User: The target is a DUF4198 domain-containing protein from an unclassified Acidovorax.

Target sequence: MHALKYHKTIIQWGVIAKKELGQQFEIVALEADTPDAGQPMRVRVLFDGKPIAGIRLSLGEKGAPVTTAEDGTATVTPTAGINQLLAIRRVPVANDPRTTSMSWEYLLAFPAH

Starting nanobody, numbered sequentially along the chain: QVQLQESGGGLVQPGGSLRLSCAASGSISSNNDMGWYRQTPGNQRELVATIMSDGFIAYADSLKGRFTISRENAENTVYLQMNSLKPEDTAIYYCKYRENRYNGDAKRYWGQGTQVTVSS

Co-folded model of the target and the binder:
Amino acid sequence: MHALKYHKTIIQWGVIAKKELGQQFEIVALEADTPDAGQPMRVRVLFDGKPIAGIRLSLGEKGAPVTTAEDGTATVTPTAGINQLLAIRRVPVANDPRTTSMSWEYLLAFPAH
Amino acid sequence: QVQLQESGGGLVQPGGSLRLSCAASGSISSNNDMGWYRQTPGNQRELVATIMSDGFIAYADSLKGRFTISRENAENTVYLQMNSLKPEDTAIYYCKYRENRYNGDAKRYWGQGTQVTVSS
């Protein structure tokens, strides 16, 4: 399996937290102020710069997954402190003797109150 | 400063309905989120519903279909319609106002709460 891994860490929230970095696989925050624990927070997932549906997102190692809507958006509910939001896209690969699948992983780390 | 006044709580039988109101006054920005939380003794406040400045609505998963949040455009007032009430909905319901400032540091205000009691 070939895997491409990306990450972004938000140190301090502000309008820069919403900036798209142009990575091939990307979670983009849709809010600029520090999120509150227990309140929903919106994100969008991009692939090749375009919103992508059906992507699983999980918050922390034990968080229940959510899936992006047709416009690439999803909501997650952070906990206090540092949160790690993971998105994974996996695609089967036919006709390649070296691998049976390709995956992209994106980790967004961010603080919440 | 923002002040919040909740109303509409009270005693209701199981299966009944209540409508909570929260009016915000003071220095109201156009870019705010409002919502409802509830708390039982010995527990943390939990989300019930929130409505964001752009109209996005989120509910606690366990409450979908029974509770509806809405907002009056001109009066900075948020409502919570609670239907099919159960004894486990008994709690103090708090209004929350979040002023989005887009500088990383939103301001947050809470009401004093209104008691909802569901009992036969």
């Amino acid at each position: 399996m070939h895997a491409l891994k990306y990450h972004k860490t938000i140190i301090q929230w502000g309008v820069i937290a919403k900036k798209e970095l142009g990575q091939q696989f990307e979670i983009v925050a849709l809010e600029a102020d520090t999120p509150d624990a227990g309140q929903p927070m919106r994100v969008r997932v991009l692939f090749d710069g375009k919103p992508i549906a059906g992507i699983r997102l999980s918050l922390g190692e034990k968080g229940a997954p959510v899936t992006t809507a047709e416009d690439g958006t999803a909501t997650v509910t952070p906990t206090a402190g540092i949160n790690q939001l993971l998105a994974i896209r996996r695609v089967p690969v036919a006709n390649d003797p070296r691998t049976t699948s390709m995956s992209w992983e994106y980790l967004l780390a961010f603080p919440a109150h | 400063q923002v002040q919040l006044q909740e109303s509409g709580g009270g005693l209701v039988q199981p299966g009944g309905s209540l409508r909570l109101s929260c009016a915000a006054s003071g220095s109201i920005s156009s870019n705010n989120d409002m919502g409802w939380y509830r708390q039982t003794p010995g527990n943390q406040r939990e989300l019930v519903a929130t409505i964001m400045s752009d109209g996005f609505i989120a509910y606690a998963d366990s409450l979908k279909g029974r509770f509806t949040i809405s907002r009056e455009n001109a009066e900075n007032t948020v409502y919570l319609q609670m239907n099919s009430l159960k004894p486990e909905d008994t709690a103090i319901y708090y209004c929350k106002y979040r002023e989005n400032r887009y500088n990383g540091d939103a301001k947050r205000y809470w009401g004093q709460g209104t008691q909802v009691t569901v009992s036969s």

Expert: Every structure and binding outcome discussed here is a computational prediction, not a measurement.

User: What does Thr50Phe do in the nanobody's CDR2?

Expert: Predicted binding is improved. Thr50 only grazes the target's Pro40, while the phenylalanine rests against both that proline and the target's Gln39. The ring probably fills space that threonine leaves empty. This mutant becomes the current lead.

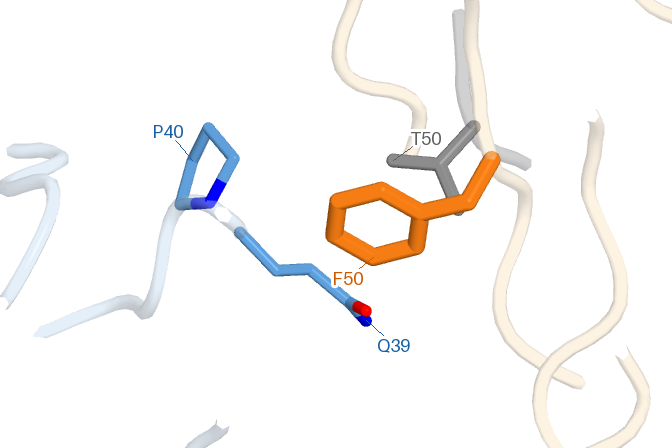
Thr50Phe beside the target's Gln39 and Pro40, with the old side chain in gray, the new one in orange and target residues in blue. Here and below, any dashes link polar atoms that lie close in one sampled model; a bond that most other predictions lack is treated as absent in the text.

User: How does Arg98Asn in CDR3 compare with that lead?

Expert: It ranks far worse. Arg98 forms a salt bridge with the target's Asp36, and with the shorter, neutral asparagine no reliable binding arrangement emerges. Lost charge or lost reach could be responsible.

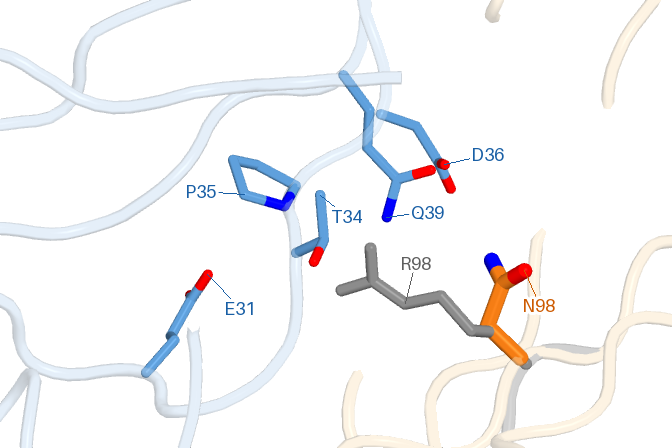
Arg98Asn laid onto the earlier design's pose, with the target's Glu31, Thr34, Asp36 and Gln39.

User: And Arg98Gln?

Expert: Predicted affinity falls steeply here too, again without a dependable model of the complex. Glutamine is longer than asparagine but equally unable to form the salt bridge, which suggests that a neutral amide cannot replace arginine opposite the target's Asp36. Arg98 stays.

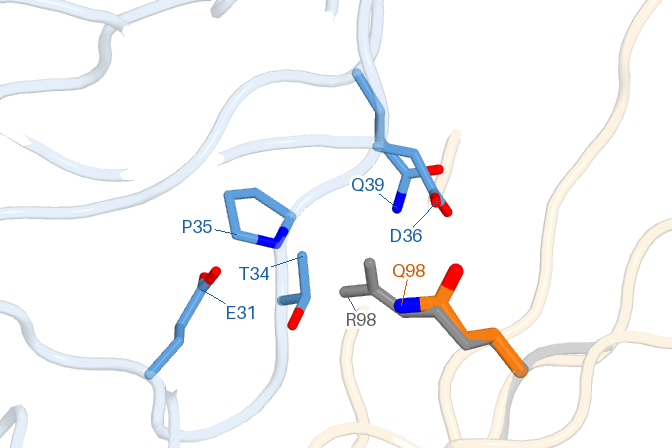
Arg98Gln superimposed on the earlier design's pose, near the target's Glu31, Thr34, Asp36 and Gln39.

User: What about Met52Phe+Ala58Val in CDR2, combined with Asn100Leu in CDR3?

Expert: Predicted binding is greatly improved, and all three mutations enter the current lead. Met52 lies against the target's Glu31, whereas Phe52 also covers its Pro40, Met41 and Arg42. Val58 keeps the alanine's contact with the target's Pro40 and reaches its Thr75. Leu100, like the asparagine before it, only brushes the target's Asp33.

Elsewhere, the nanobody's Gly104 gains a main-chain hydrogen bond with the target's Ala32, and its Arg108 gains a hydrogen bond to the target's His113. Broader nonpolar packing is a plausible explanation, but the gain cannot be assigned to any one mutation.

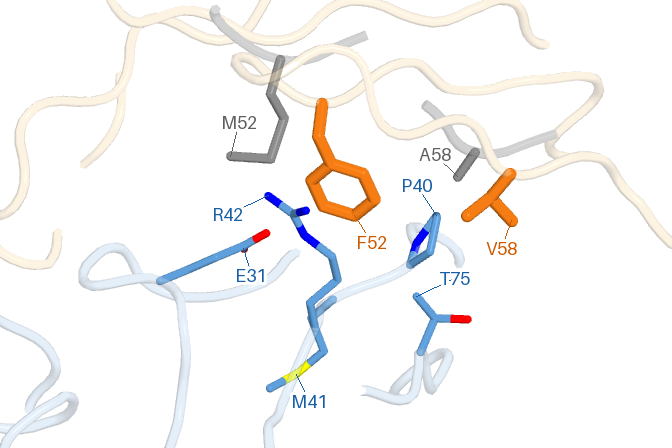
Met52Phe+Ala58Val with the target's Glu31, Pro40, Met41, Arg42 and Thr75.

User: What happens with Ala106Lys in CDR3?

Expert: It is predicted to be very damaging. Ala106 sits against the target's Asp33, and the lysine mutant cannot be placed on the target with confidence. A positive charge might seem a natural partner for aspartate, but this spot may lack room for a long side chain.

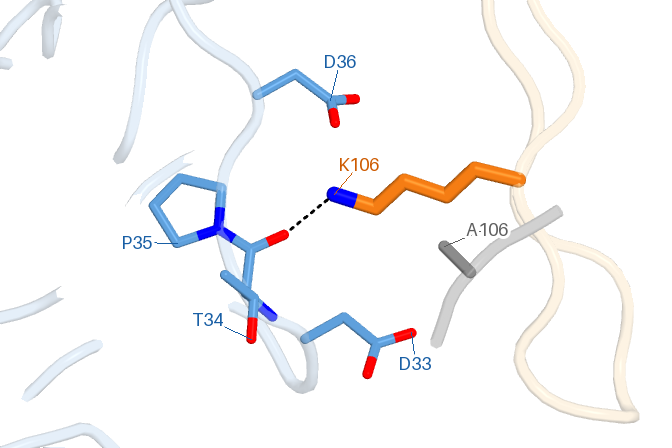
Ala106Lys next to the target's Asp33, Thr34, Pro35 and Asp36.

User: How does Phe50Ser fare?

Expert: Predicted binding is sharply reduced. Serine gives up the ring's packing on the target's Gln39 and hardly reaches its Pro40. The nanobody's Tyr37 and Lys96 now lean on that glutamine, but Phe52 loses the target's Met41 and Arg108 loses its hydrogen bond to the target's His113. The ring seems to help seat its neighbors as well as supplying contacts of its own.

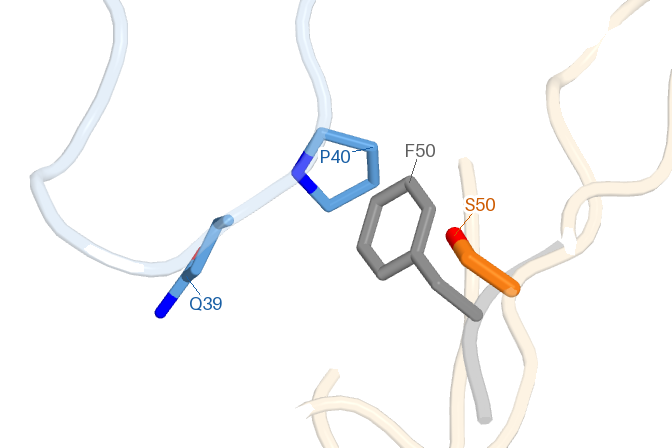
Phe50Ser beside the target's Gln39 and Pro40.

User: What about Ala106Asn?

Expert: This mutant ranks far below the current lead. Where alanine nestles against the target's Asp33, asparagine leaves the complex without a trustworthy pose. Taken with the lysine result, that points to a site that favors a compact, nonpolar residue.

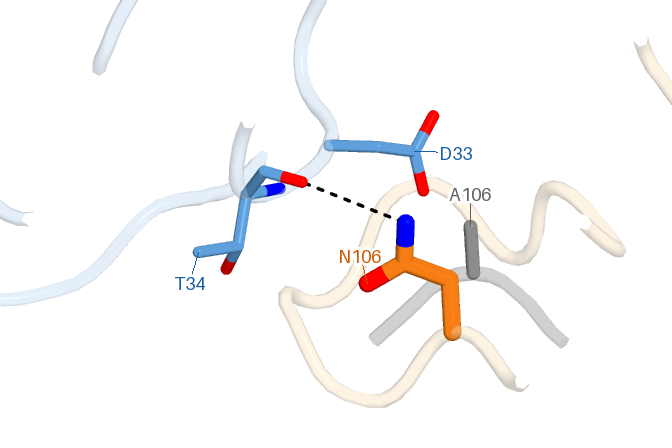
Ala106Asn near the target's Asp33 and Thr34.

User: What is the effect of Asp54Leu in CDR2?

Expert: Predicted affinity falls a long way. Asp54 makes a salt bridge with the target's Arg42, and no convincing complex is found with leucine in its place. Leucine is of broadly similar size but has no charge, so the ion pair is probably what matters. The lead keeps Asp54.

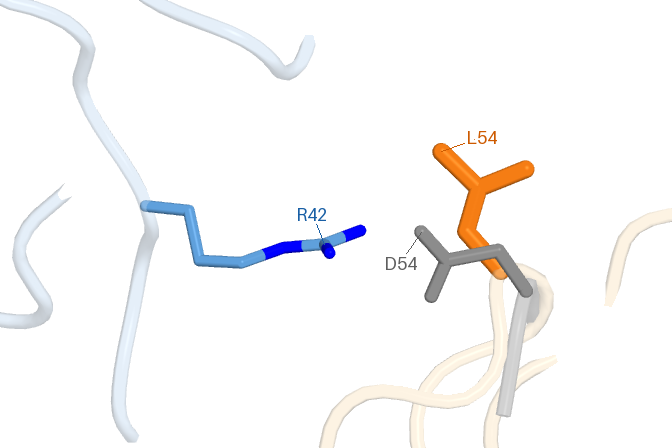
Asp54Leu laid onto the earlier design's pose, with the target's Arg42.

User: And Tyr102Gly in CDR3?

Expert: It is predicted to be advantageous, and it joins the current lead. The tyrosine's packing on the target's Ala32 disappears, but the backbone hydrogen bond to the target's Asp33 survives. The nanobody's Arg98 also gains a hydrogen bond to the backbone of the target's Thr34 and settles against its Gln39. Glycine allows backbone angles that other residues disfavor, which may let the loop fit better.

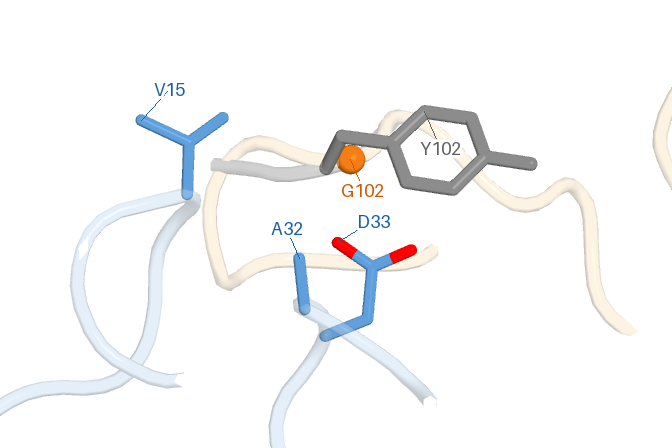
Tyr102Gly with the target's Val15, Ala32 and Asp33.

User: What does Gly102His do at the same position?

Expert: Predicted binding is reduced. Histidine retains the backbone hydrogen bond to the target's Asp33, but the nanobody's Arg98 lets go of the target's Thr34, Asp36 and Gln39 and pairs with its Glu31 instead. The nanobody's own Asp33 also comes close to that glutamate, bringing like charges together. Since glycine outranks both tyrosine and histidine, the loop appears to fit best without a bulky side chain here. Gly102 stays.

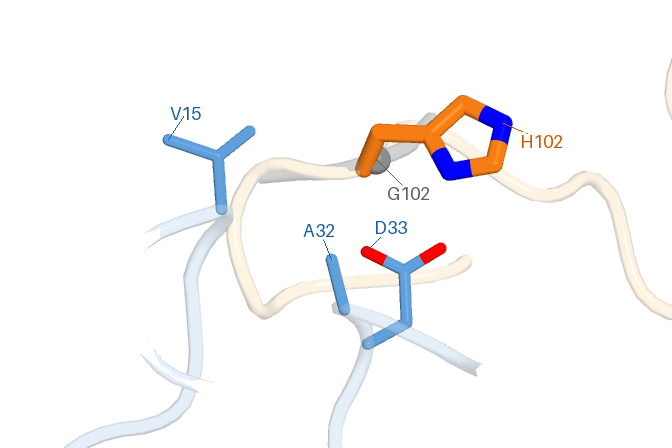
Gly102His with the target's Val15, Ala32 and Asp33.

User: How does Ala106Pro compare?

Expert: It ranks better and becomes the current lead. Proline packs against the target's Asp33 as alanine does. The nanobody's Arg98 adds packing on the target's Asp36, and its Gly102 gains a main-chain hydrogen bond with the target's Val15, although Arg108 loses hydrogen bonds to the target's Thr34 backbone and His113. Unlike lysine and asparagine, proline is compact and nonpolar, and its ring may also hold the loop in a useful shape.

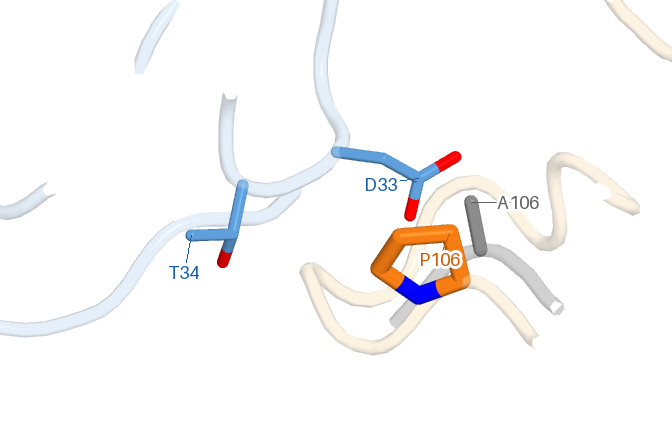
Ala106Pro beside the target's Asp33 and Thr34.

User: What if Phe50Thr restores the starting residue in this lead?

Expert: Predicted affinity falls. Threonine still meets the target's Pro40 but no longer packs on its Gln39, which now hydrogen bonds with the nanobody's Asp33. The nanobody's Phe52 loses the target's Met41, Arg98 loses its packing on the target's Asp36, and Gly102 loses its bond to the target's Val15. As with serine, a small side chain seems to loosen the surrounding fit, so Phe50 is kept.

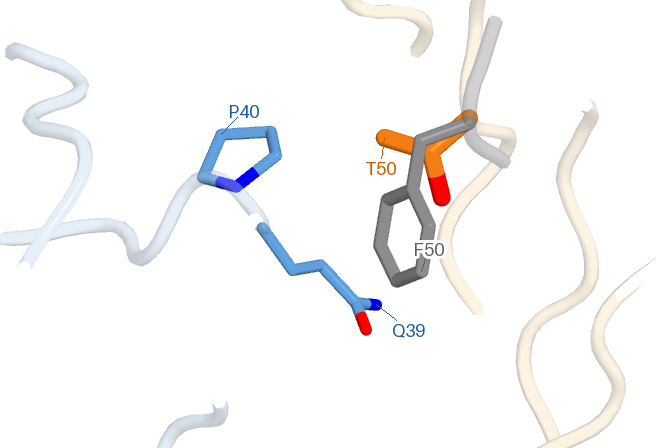
Phe50Thr beside the target's Gln39 and Pro40.

User: What about Phe50Val+Arg98Lys+Pro106Tyr?

Expert: The combination is predicted to be severely damaging, and it yields no credible bound structure. It removes the ring that covers the target's Gln39 and Pro40, replaces the arginine that engages its Thr34, Asp36 and Gln39, and puts a large residue where proline meets its Asp33. Any of these could contribute, so this mutant does not show whether lysine alone could stand in for Arg98.

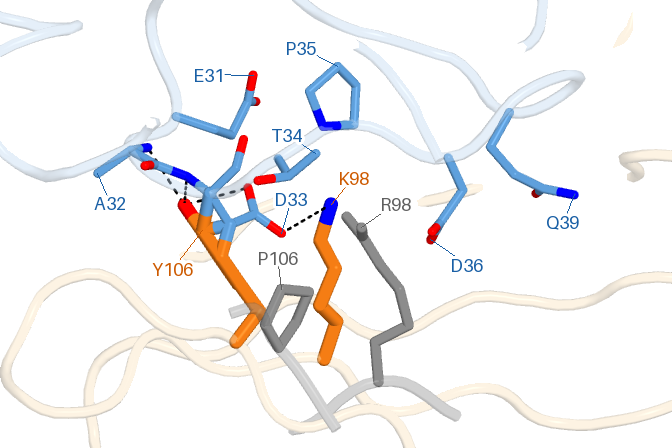
Arg98Lys+Pro106Tyr along the target's Glu31 to Asp36 stretch and Gln39.

User: How does Phe52Asp rank?

Expert: Far worse than the current lead. The ring's packing across the target's Glu31, Pro40, Met41 and Arg42 gives way to a salt bridge with that arginine, while the nanobody's Asp54 loses its own bridge to it. The nanobody's Asp33 gains a hydrogen bond to the target's Gln39, but Arg98 loses its bond to the target's Thr34 and its packing on the target's Asp36. In effect, the mutant seems to trade one ion pair for another while sacrificing a broad contact surface.

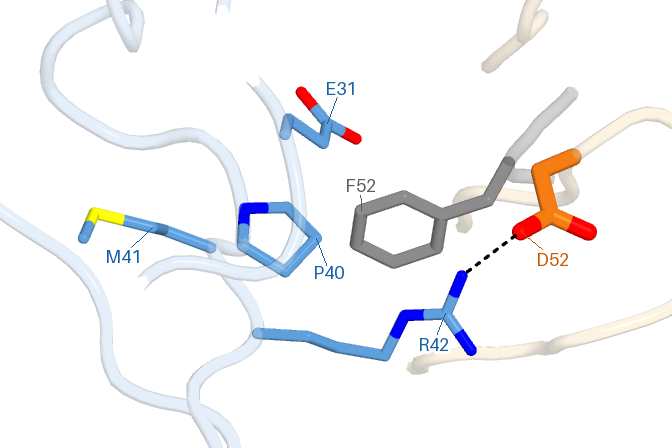
Phe52Asp with the target's Glu31, Pro40, Met41 and Arg42.

User: What does Arg101His do in CDR3?

Expert: Predicted binding is essentially unchanged. Both residues hydrogen bond to the target's Asp33 through their backbone, which probably explains why the swap is tolerated. The arginine's charge seems to add little, even beside an aspartate. The lead retains Arg101.

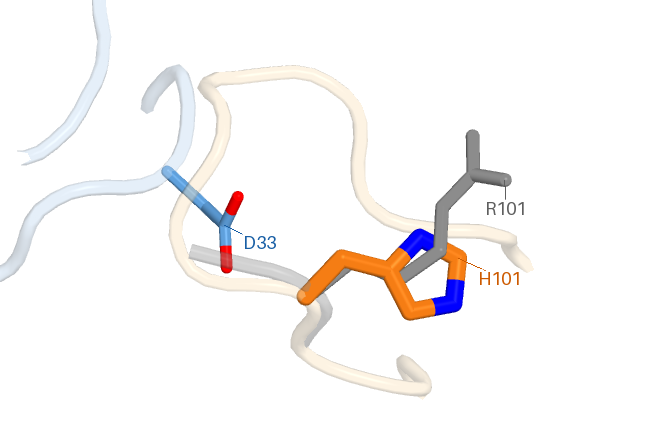
Arg101His next to the target's Asp33.

User: And Val58Gly?

Expert: Predicted affinity drops markedly. Val58 rests on the target's Pro40, whereas glycine makes no consistent contact with the target. Removing the side chain probably uncovers part of the proline, and it may also make this part of the nanobody more flexible.

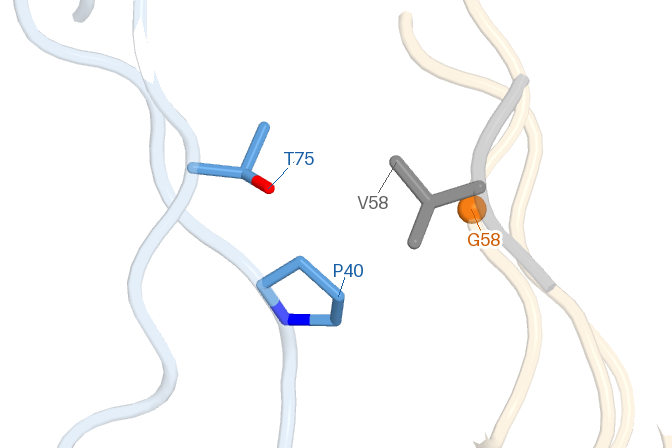
Val58Gly with the target's Pro40 and Thr75.

User: What happens with Arg108Gln in CDR3?

Expert: Predicted binding is strongly reduced. Arg108 forms a salt bridge with the target's Asp36 and lies against both that residue and the target's His113, while glutamine only skims the aspartate. The nanobody also loses Tyr37's hydrogen bond to the target's Gln39, Phe52's contact with its Met41 and Arg98's packing on its Asp36. As at position 98, a neutral amide appears unable to anchor the loop.

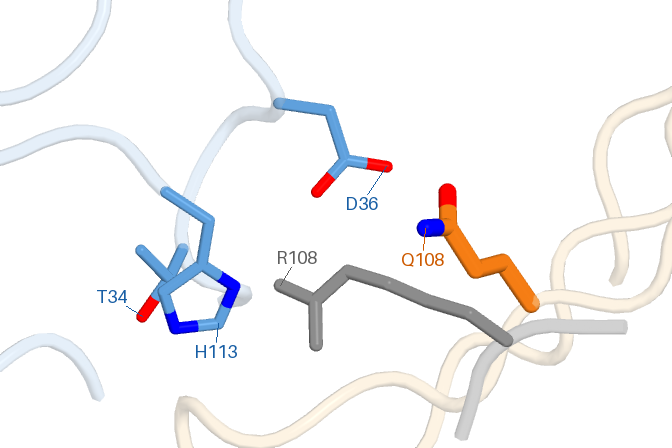
Arg108Gln with the target's Thr34, Asp36 and His113.

User: How does Arg101Thr+Gly104Tyr+Arg108Gly fare?

Expert: It ranks much worse. Tyr104 spreads over the target's Trp13, Gly14, Val15 and Ala32 and keeps backbone hydrogen bonding with its Thr34. However, positions 101 and 104 both lose their backbone bonds to the target's Asp33, and Gly108 has no lasting contact with the target.

The nanobody's Asp105 gains a hydrogen bond to the target's His113, and its Tyr37 switches from the target's Gln39 to the Gly38 backbone. Its Phe52 and Arg98 each lose some packing. Losing the Arg108 salt bridge is a likely contributor, given the glutamine result, but the three effects cannot be separated.

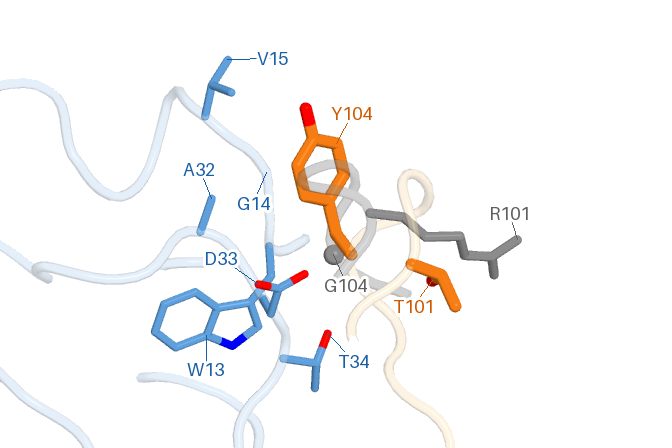
Arg101Thr+Gly104Tyr with the target's Trp13, Gly14, Val15, Ala32, Asp33 and Thr34.

User: What about Phe52Leu?

Expert: It is predicted to be highly damaging. Leucine keeps the contact with the target's Arg42 but not those with its Glu31, Pro40 and Met41. The nanobody's Phe50 also slips off the target's Pro40, and Arg98 stops packing on the target's Asp36 and Gln39. With both leucine and aspartate faring badly, the site seems to need the breadth of a ring, and hydrophobicity alone is not enough.

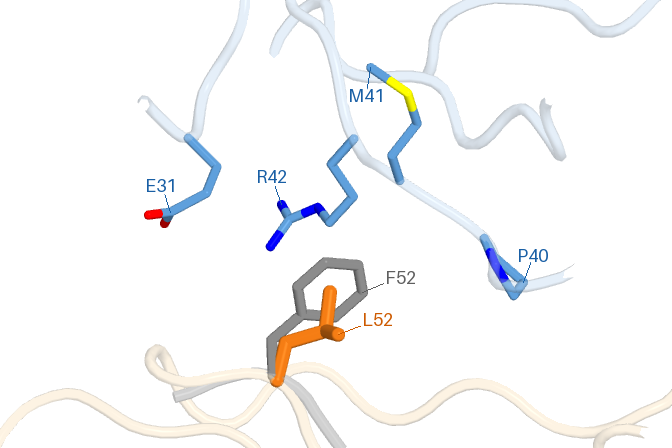
Phe52Leu with the target's Glu31, Pro40, Met41 and Arg42.

User: Which design ranks best overall?

Expert: The one carrying Thr50Phe+Met52Phe+Ala58Val+Asn100Leu+Tyr102Gly+Ala106Pro. It ranks far better than the starting nanobody, and its interface is predicted with confidence.

Its sequence is: QVQLQESGGGLVQPGGSLRLSCAASGSISSNNDMGWYRQTPGNQRELVAFIFSDGFIVYADSLKGRFTISRENAENTVYLQMNSLKPEDTAIYYCKYRELRGNGDPKRYWGQGTQVTVSS

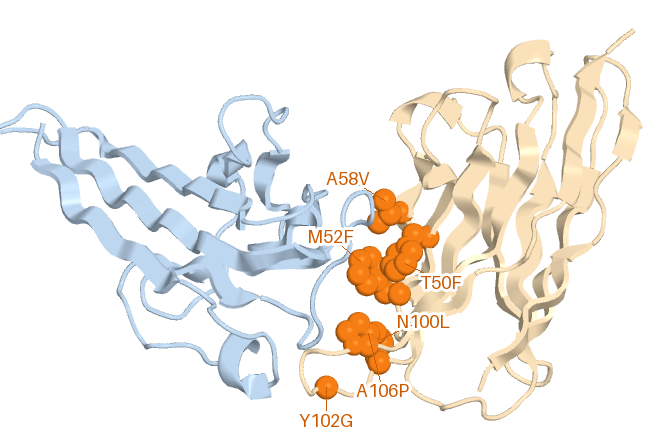
The whole final complex, with the target in pale blue, the nanobody in pale orange and the side chains that differ from the start as orange spheres.

User: What does this target want from a binder?

Expert: The predictions favor nonpolar cover around the target's Pro40, supplied by the nanobody's Phe50, Phe52 and Val58, with help from framework Leu47. Smaller residues at any of the first three positions reduce predicted binding.

They also favor opposite charges on either side of that patch. The nanobody's Arg98 and Arg108, along with Lys96, pair with the target's Asp36, while its Asp54 pairs with the target's Arg42, against which Phe56 also rests. The neutral replacements tried at 54, 98 and 108 all rank far worse. The nanobody's Tyr37 and Lys96 add hydrogen bonds to the target's Gln39, though neither is varied here.

Around the target's Asp33 and Thr34, loop shape appears to count for more than charge. The nanobody's residues 101 to 105 make their hydrogen bonds there through the backbone. Position 101 tolerates histidine, glycine is preferred at 102, and a compact, nonpolar residue suits 106, with proline ahead of alanine.

The predictions argue against shrinking the CDR2 rings, neutralizing the salt bridges, or placing a bulky residue at 102 or a larger polar one at 106. They also favor judging a mutation by the whole interface, since a mutant with a new salt bridge can rank worse and one that sheds a side chain can rank better.